The target was a DUF7352 domain-containing protein from Deinococcus sp. Leaf326.

Target sequence: MTPDPHHIQKYQLLVESSLAIPLSPQAEVIFVSITGPQHTPTIWVRVDRADLTPRVQRAFVLVRNGMPFPSSAQYRGTIAGPFRGPDGNFATRHVVEWPR

The site comprised the target strand from His7 to Leu14, the loop from Val15 to Ala20, and Ile21 and Pro22 beyond it, together with Gly36 to Pro41 and Arg84.

The starting design was a 73-residue minibinder: DKIIYQLNIPDGDNILAVAIDEDDTEEDLKFKLKNVKYFLKQVIKTGNKEAEKVIKEFLKLLKKKLKKKKKDD

Modelled complex:
Amino acid sequence: MTPDPHHIQKYQLLVESSLAIPLSPQAEVIFVSITGPQHTPTIWVRVDRADLTPRVQRAFVLVRNGMPFPSSAQYRGTIAGPFRGPDGNFATRHVVEWPR
Amino acid sequence: DKIIYQLNIPDGDNILAVAIDEDDTEEDLKFKLKNVKYFLKQVIKTGNKEAEKVIKEFLKLLKKKLKKKKKDD
């Protein structure tokens, strides 16, 4: 019998470099997008309320097309926009989780 | 480690995660300020007084950092 303690937590991320979020190592990023009229980068994370594993700092970065990131970093999703840019045009951002 | 200050603010099924990065540009700080002000308005509508207080304190810090960035430019 599997308990049903899972739920989806939404994190609005105001980052340009990296942002460390205390999460279970077992929490899964399941979706990324933009929310609200300010076009806030947002991730949706599946969490288990019964998971007592100590939280760790998991670092997320928004990476542009053509920008390098470590081979050990894990891709989590792409935000297709709209997103702010120097000319006001949309620019794609990729949500990448940095290794610990 | 470039993050000067970070805040995670829960409000129902949403968490606002915001940081002030040492390398934030004036544009970055303006973007963050606009977003945090918007989030504060939503928090006020929901009546979450604990979050409201914390967000207002963070806004003061953002405004202070933005003033320093403009002076340095």

All structures and binding outcomes described here were computed, and none was measured.

## Round 1: Pro10Phe, Asp21Glu, Phe31Tyr

Pro10Phe changed the binder's first strand, Asp21Glu its second strand and Phe31Tyr its first helix. The starting design had no reliable placement on the target, so the old contacts were unknown. With these substitutions installed, the binder was predicted to be inferior. It too lacked a dependable pose, leaving no contacts to explain the result, and the starting design was retained.

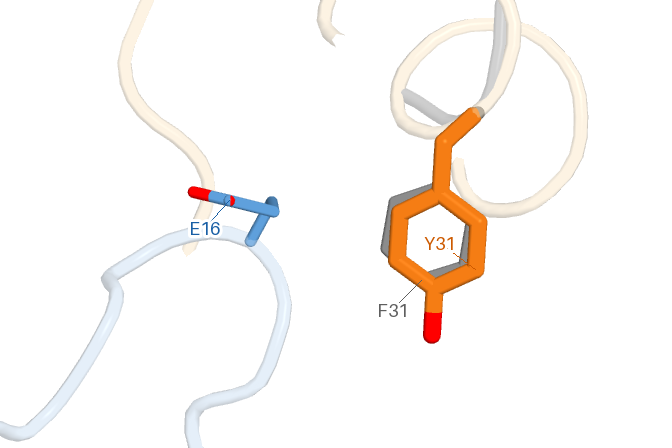
Phe31Tyr near target Glu16, with the old binder laid onto the new pose, the old side chain gray, the new one orange and target residues blue. Throughout, dashed lines are the polar contacts of just the one model drawn; the text follows the consensus of the predictions, so the two can differ.

## Round 2: Ile15Val, Phe31Tyr

Ile15Val shortened a second-strand side chain, alongside Phe31Tyr; neither old residue had assignable contacts. This form was modelled to grip the target more tightly and became the best design so far. Binder Val15 packed against target Gln9 and Tyr11 and made backbone-to-backbone hydrogen bonds with Lys10 and Gln12. Binder Tyr31 lay against target Leu14 and Gln38 and hydrogen-bonded to the backbone of Gln38 and His39. Strand pairing supported by the helix probably settled the binder, though neither substitution could be credited alone.

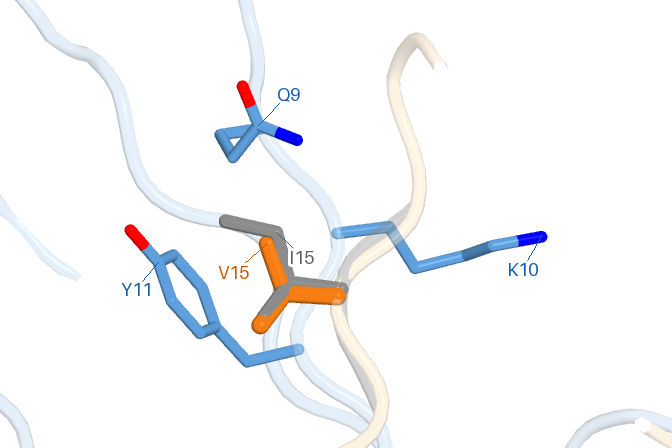
Ile15Val with target Gln9, Lys10 and Tyr11.

## Round 3: Asp13Val, Val18Leu, Asp28Val

Asp13Val changed a loop residue whose backbone bonded to target Gln9 and Lys10. Val18Leu enlarged a second-strand contact with target Leu14, and Asp28Val removed a helix carboxylate lying against target Glu16. The model expected binding to fall sharply, and the set was dropped. No trustworthy pose remained, so any relief of charge repulsion near Glu16 was apparently outweighed.

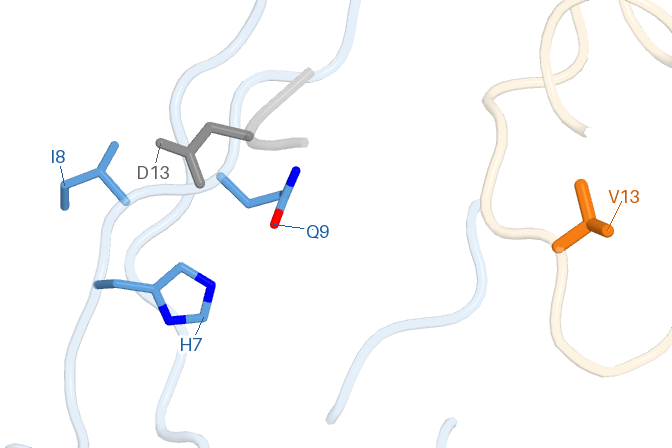
Asp13Val laid onto the earlier pose, with target His7, Ile8 and Gln9.

## Round 4: Asp13Glu, Lys34Tyr

Asp13Glu lengthened the same loop residue, while Lys34Tyr replaced a helix lysine resting on target Gln38. Relative to the best design so far, the pair made a far poorer predicted binder and was discarded. The variant could not be placed reliably. Either the longer acid or the bulky ring might have been responsible.

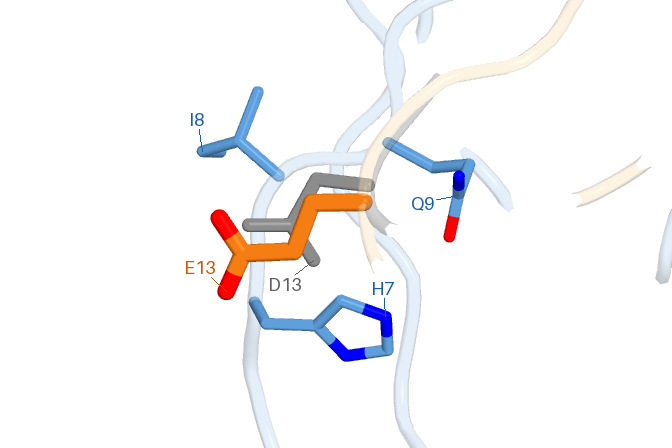
Asp13Glu laid onto the earlier pose, with target His7, Ile8 and Gln9.

## Round 5: Asn35Ser

Asn35Ser shortened a helix residue that touched target Leu14 and Gln38 and hydrogen-bonded to Thr40. The variant showed better predicted binding and was carried forward. Serine kept both packing contacts but gave up the hydrogen bond, suggesting that a compact side chain mattered more here than that bond.

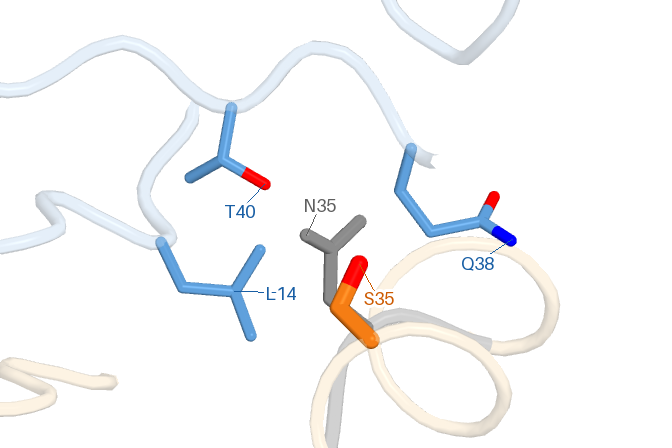
Asn35Ser with target Leu14, Gln38 and Thr40.

## Round 6: Tyr31Met

Tyr31Met removed a helix ring that now lay against target Leu14, Gln38 and Arg84 and hydrogen-bonded to Thr40. With methionine installed, the binder was computed to be inferior, so tyrosine stayed. Methionine only grazed Gln38, and binder Asp28 lost its salt bridge to target Arg84. The broad ring probably both covered this patch and helped position the arginine.

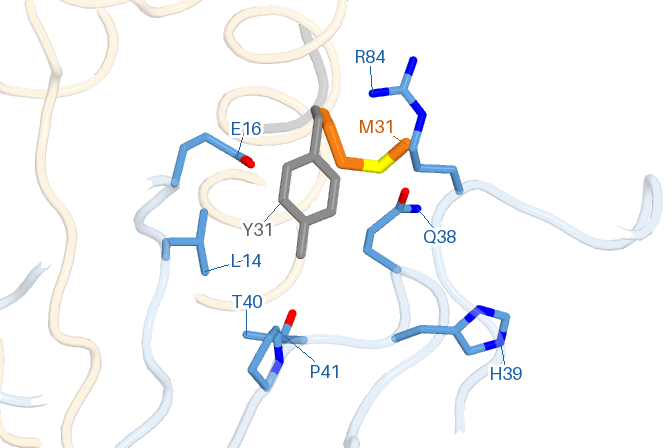
Tyr31Met with target residues including Leu14, Gln38, Thr40 and Arg84.

## Round 7: Asp28Tyr

Asp28Tyr replaced the helix acid that sat against target Glu16 and paired with Arg84. This form was predicted to grip the target far less tightly and was rejected. It had no dependable pose. Losing the salt bridge, adding bulk, or both likely cost more than the nearby like charge had.

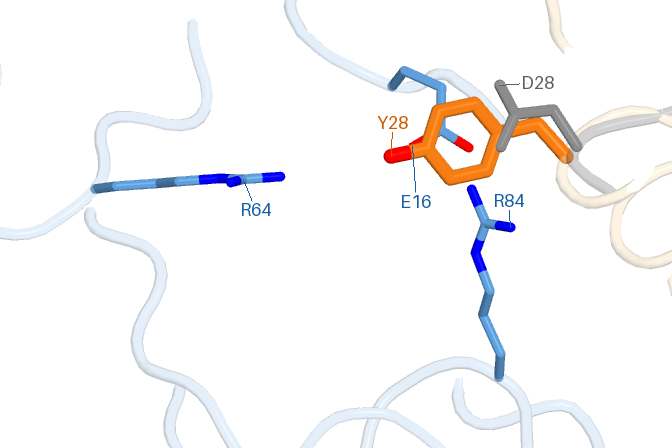
Asp28Tyr laid onto the earlier pose, with target Glu16, Arg64 and Arg84.

## Round 8: Asn8Ile, Asn14Asp, Glu27Asp

Asn8Ile altered a first-strand residue brushing target Pro22, Asn14Asp a second-strand residue against target Lys10, and Glu27Asp a helix residue just reaching target Arg84. For this combination, the model expected binding to fall steeply, and it was set aside. The binder's placement became uncertain, which the modest old contacts did not explain.

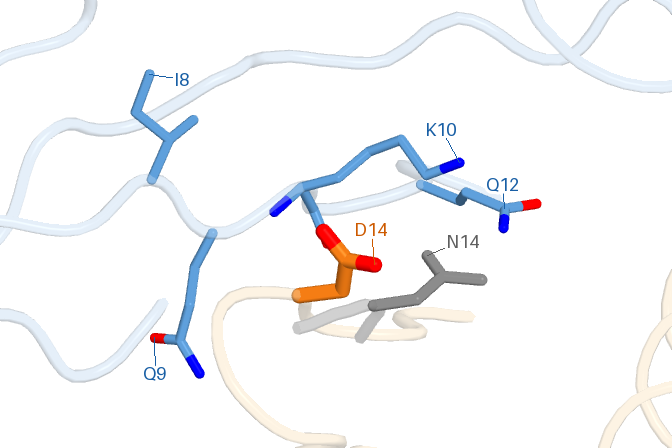
Asn14Asp laid onto the earlier pose, with target Ile8, Gln9, Lys10 and Gln12.

## Round 9: Val36Ala

Val36Ala trimmed a helix residue in faint contact with target Leu14. Against the best design so far, it made a roughly equivalent predicted binder, and valine was retained. Alanine still brushed Leu14, while contacts elsewhere were both gained and lost. This side chain seemed to contribute little to the interface.

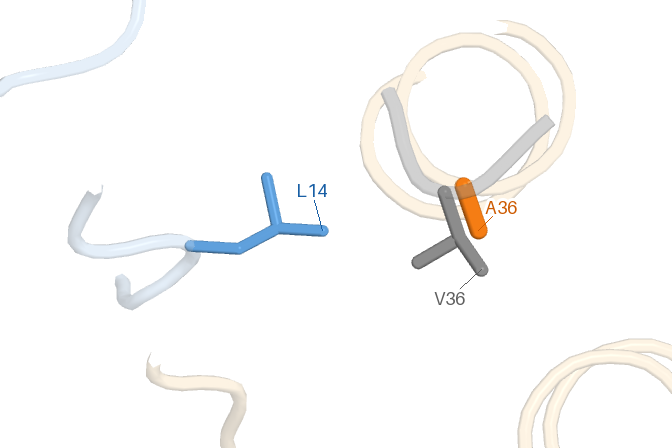
Val36Ala with target Leu14.

## Round 10: Ile3Met, Gln6Arg, Asp28Asn

Ile3Met changed a loop residue grazing target Ser18. Gln6Arg replaced a first-strand residue that touched target Leu19 and bonded to the Ala20 backbone, and Asp28Asn neutralized the partner of target Arg84. The variant showed much poorer predicted binding and was dropped. No reliable pose survived. Asparagine resembles aspartate in size but cannot form a salt bridge, making lost charge a plausible cause, although the other substitutions could have contributed.

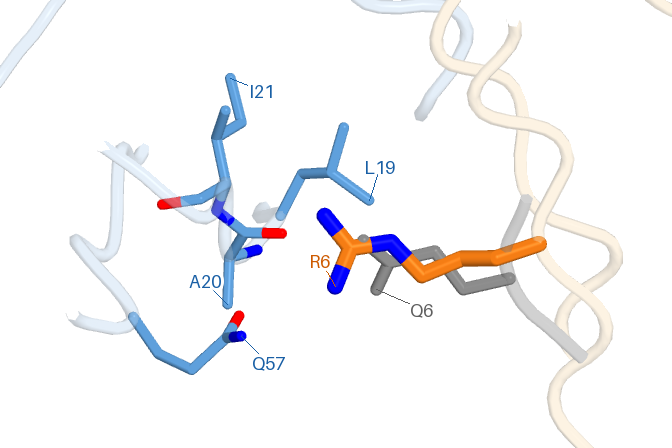
Gln6Arg laid onto the earlier pose, with target Leu19, Ala20, Ile21 and Gln57.

## Round 11: Asn14Asp, Ala17Val, Asp21Glu

These substitutions all lay in the second strand. Binder Asn14 had rested on target Lys10, and binder Ala17 had paired with the target backbone at Gln12 and Leu14 while touching Leu19. Binder Asp21 had no steady partner. With all three installed, the binder was predicted to be superior and became the best design so far.

Asp14 formed a salt bridge with target Lys10, and Val17 kept alanine's contacts while adding target Leu13. Glu21 packed against target Val15 and Glu16, hydrogen-bonding to the backbone of Glu16 and Ser17 and to the Ser17 side chain. Complementary charge, fuller hydrophobic packing and longer reach could each have helped.

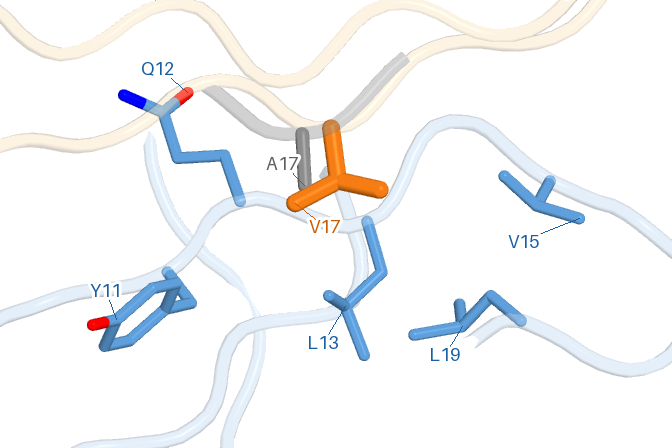
Ala17Val with target Tyr11, Gln12, Leu13, Val15 and Leu19.

## Round 12: Asp1Ser, Gln6His, Pro10Phe

Asp1Ser at the N-terminus and Pro10Phe in the first strand replaced residues without steady contacts, while Gln6His replaced one bonded to the backbone of target Ala20. This form was modelled to hold the target more tightly and was kept. Ser1 brushed target Ser17, His6 lay against target Leu19, and Phe10 lightly met target Tyr11. Binder Asp13 also gained a hydrogen bond to target His7. Broader coverage of the site was a likely reason, though the individual contributions were unresolved.

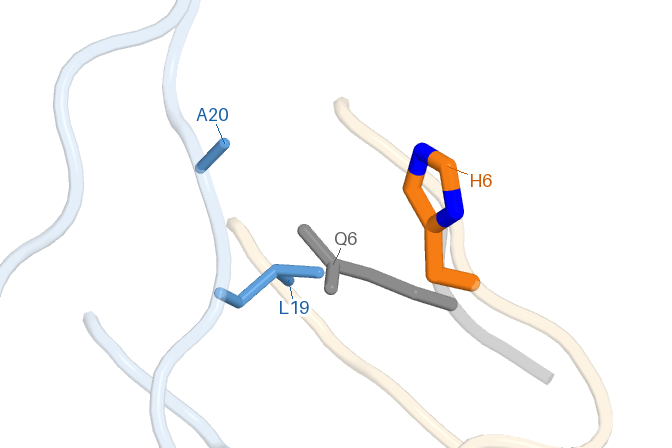
Gln6His with target Leu19 and Ala20.

## Round 13: Asn8Ile

Asn8Ile, now alone, replaced the first-strand amide that grazed target Pro22. The model expected binding to rise, and isoleucine was adopted. It lightly touched target Leu19 through Pro22, while binder Phe10 settled against target Tyr11 and binder Ala19 against target Val15. A hydrophobic, β-branched residue may have steadied the strand beside this nonpolar patch. In hindsight, Glu27Asp became the main suspect in round 8, although the surrounding sequence had since changed.

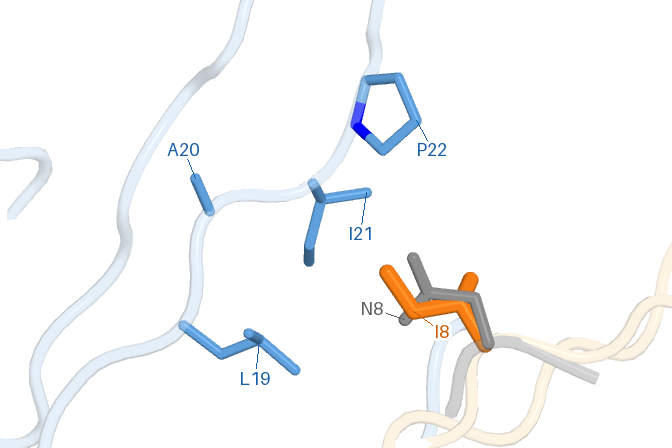
Asn8Ile with target Leu19, Ala20, Ile21 and Pro22.

## Round 14: Ala19Met

Ala19Met enlarged a second-strand residue that paired with the backbone of target Leu14 and touched Val15. Relative to the best design so far, it made a poorer predicted binder, so alanine stayed. Methionine kept those contacts and reached target Leu19, but binder Ile3 and His6 lost their packing there. The long side chain apparently displaced useful neighbours.

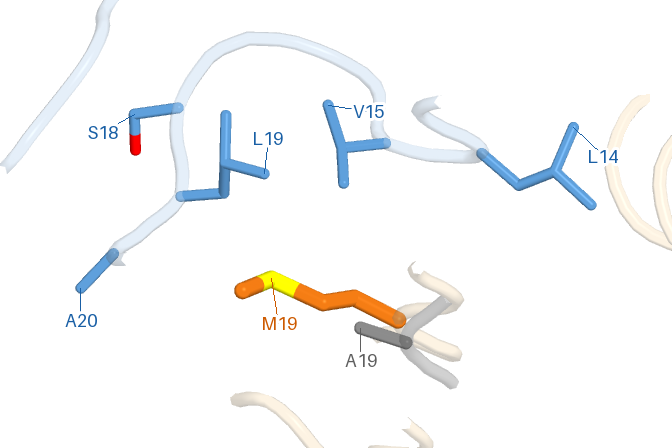
Binder Ala19Met with target Leu14, Val15, Ser18, Leu19 and Ala20.

## Round 15: Phe10Lys, Glu21Lys

Phe10Lys removed the ring against target Tyr11, and Glu21Lys reversed the charge of the residue hydrogen-bonded to target Glu16 and Ser17. The variant showed poorer computed binding and was not kept. Binder Lys10 merely skimmed target Gln9, while binder Lys21 formed a salt bridge with target Glu16 but lost the loop hydrogen bonds. The new ion pair seemingly could not repay the lost packing and bonds; lysine cannot accept hydrogen bonds from backbone amides as glutamate can.

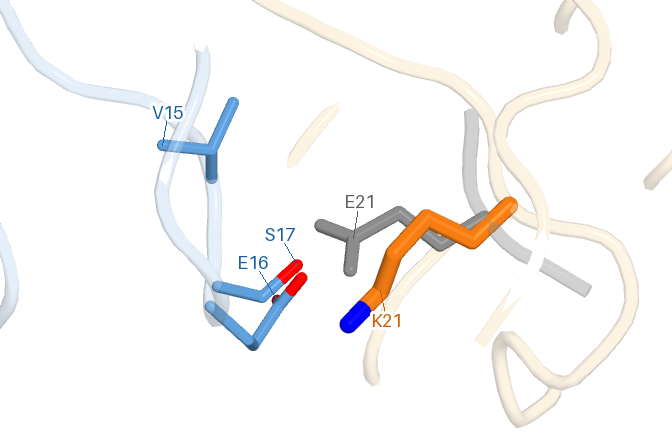
Glu21Lys with target Val15, Glu16 and Ser17.

## Round 16: Phe10Trp, Asp13Thr, Asp28Asn

Phe10Trp enlarged the ring on target Tyr11, Asp13Thr changed the loop residue contacting target His7, Gln9 and Lys10, and Asp28Asn removed the charge facing target Arg84. With these installed, the binder was predicted to be far inferior, and they were discarded. It could no longer be placed reliably. Every replacement of binder Asp28 had ended this way, but so had every replacement of binder Asp13, leaving the cause open.

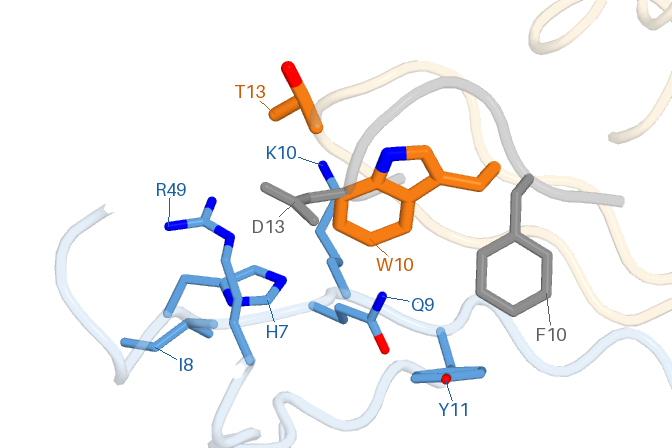
Asp13Thr and Phe10Trp laid onto the earlier pose, with target His7 through Tyr11 and Arg49.

## What the predictions favored

The best design overall came from round 13: SKIIYHLIIFDGDDVLVVAIEEDDTEEDLKYKLKSVKYFLKQVIKTGNKEAEKVIKEFLKLLKKKLKKKKKDD

It carried Asp1Ser, Gln6His, Asn8Ile, Pro10Phe, Asn14Asp, Ile15Val, Ala17Val, Asp21Glu, Phe31Tyr and Asn35Ser. Its interface was confidently modelled, and its predicted binding was far better than that of the starting design. All the substitutions rejected in round 1 were present, suggesting that their value depended on context.

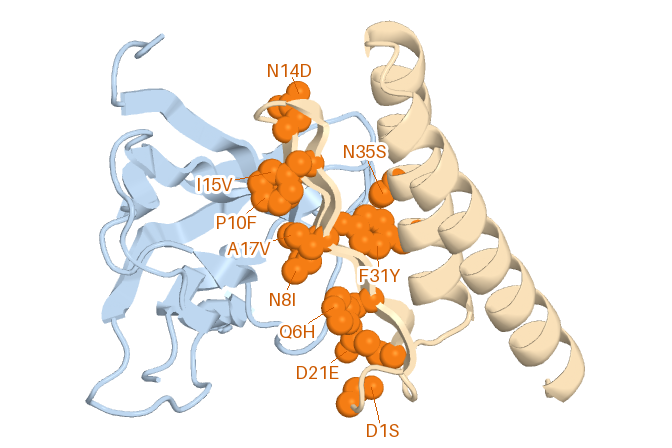
The final complex, with the target pale blue, the binder pale orange and side chains that differ from the start as orange spheres.

The predictions favored a binder whose backbone, at positions 13, 15, 17 and 19, paired with the target strand from Lys10 to Leu14. Compact hydrophobic side chains suited this core: valine at binder positions 15, 17 and 18, and alanine at 19. Acids flanked it, with Asp13 facing target His7, Asp14 facing target Lys10, and Glu21 reaching the target loop at Glu16 and Ser17.

On the binder's helix, the model preferred Asp28 opposite target Arg84, with aromatic Tyr31 and small Ser35 over target Leu14 and Gln38. On the first strand, it favored hydrophobic Ile8 beside target Leu19 to Pro22, and Phe10 against target Tyr11. The changes it disfavored were replacing binder Asp28, removing the ring at 31 and adding bulk at 19, along with combinations that altered Asp13 or put lysines at 10 and 21.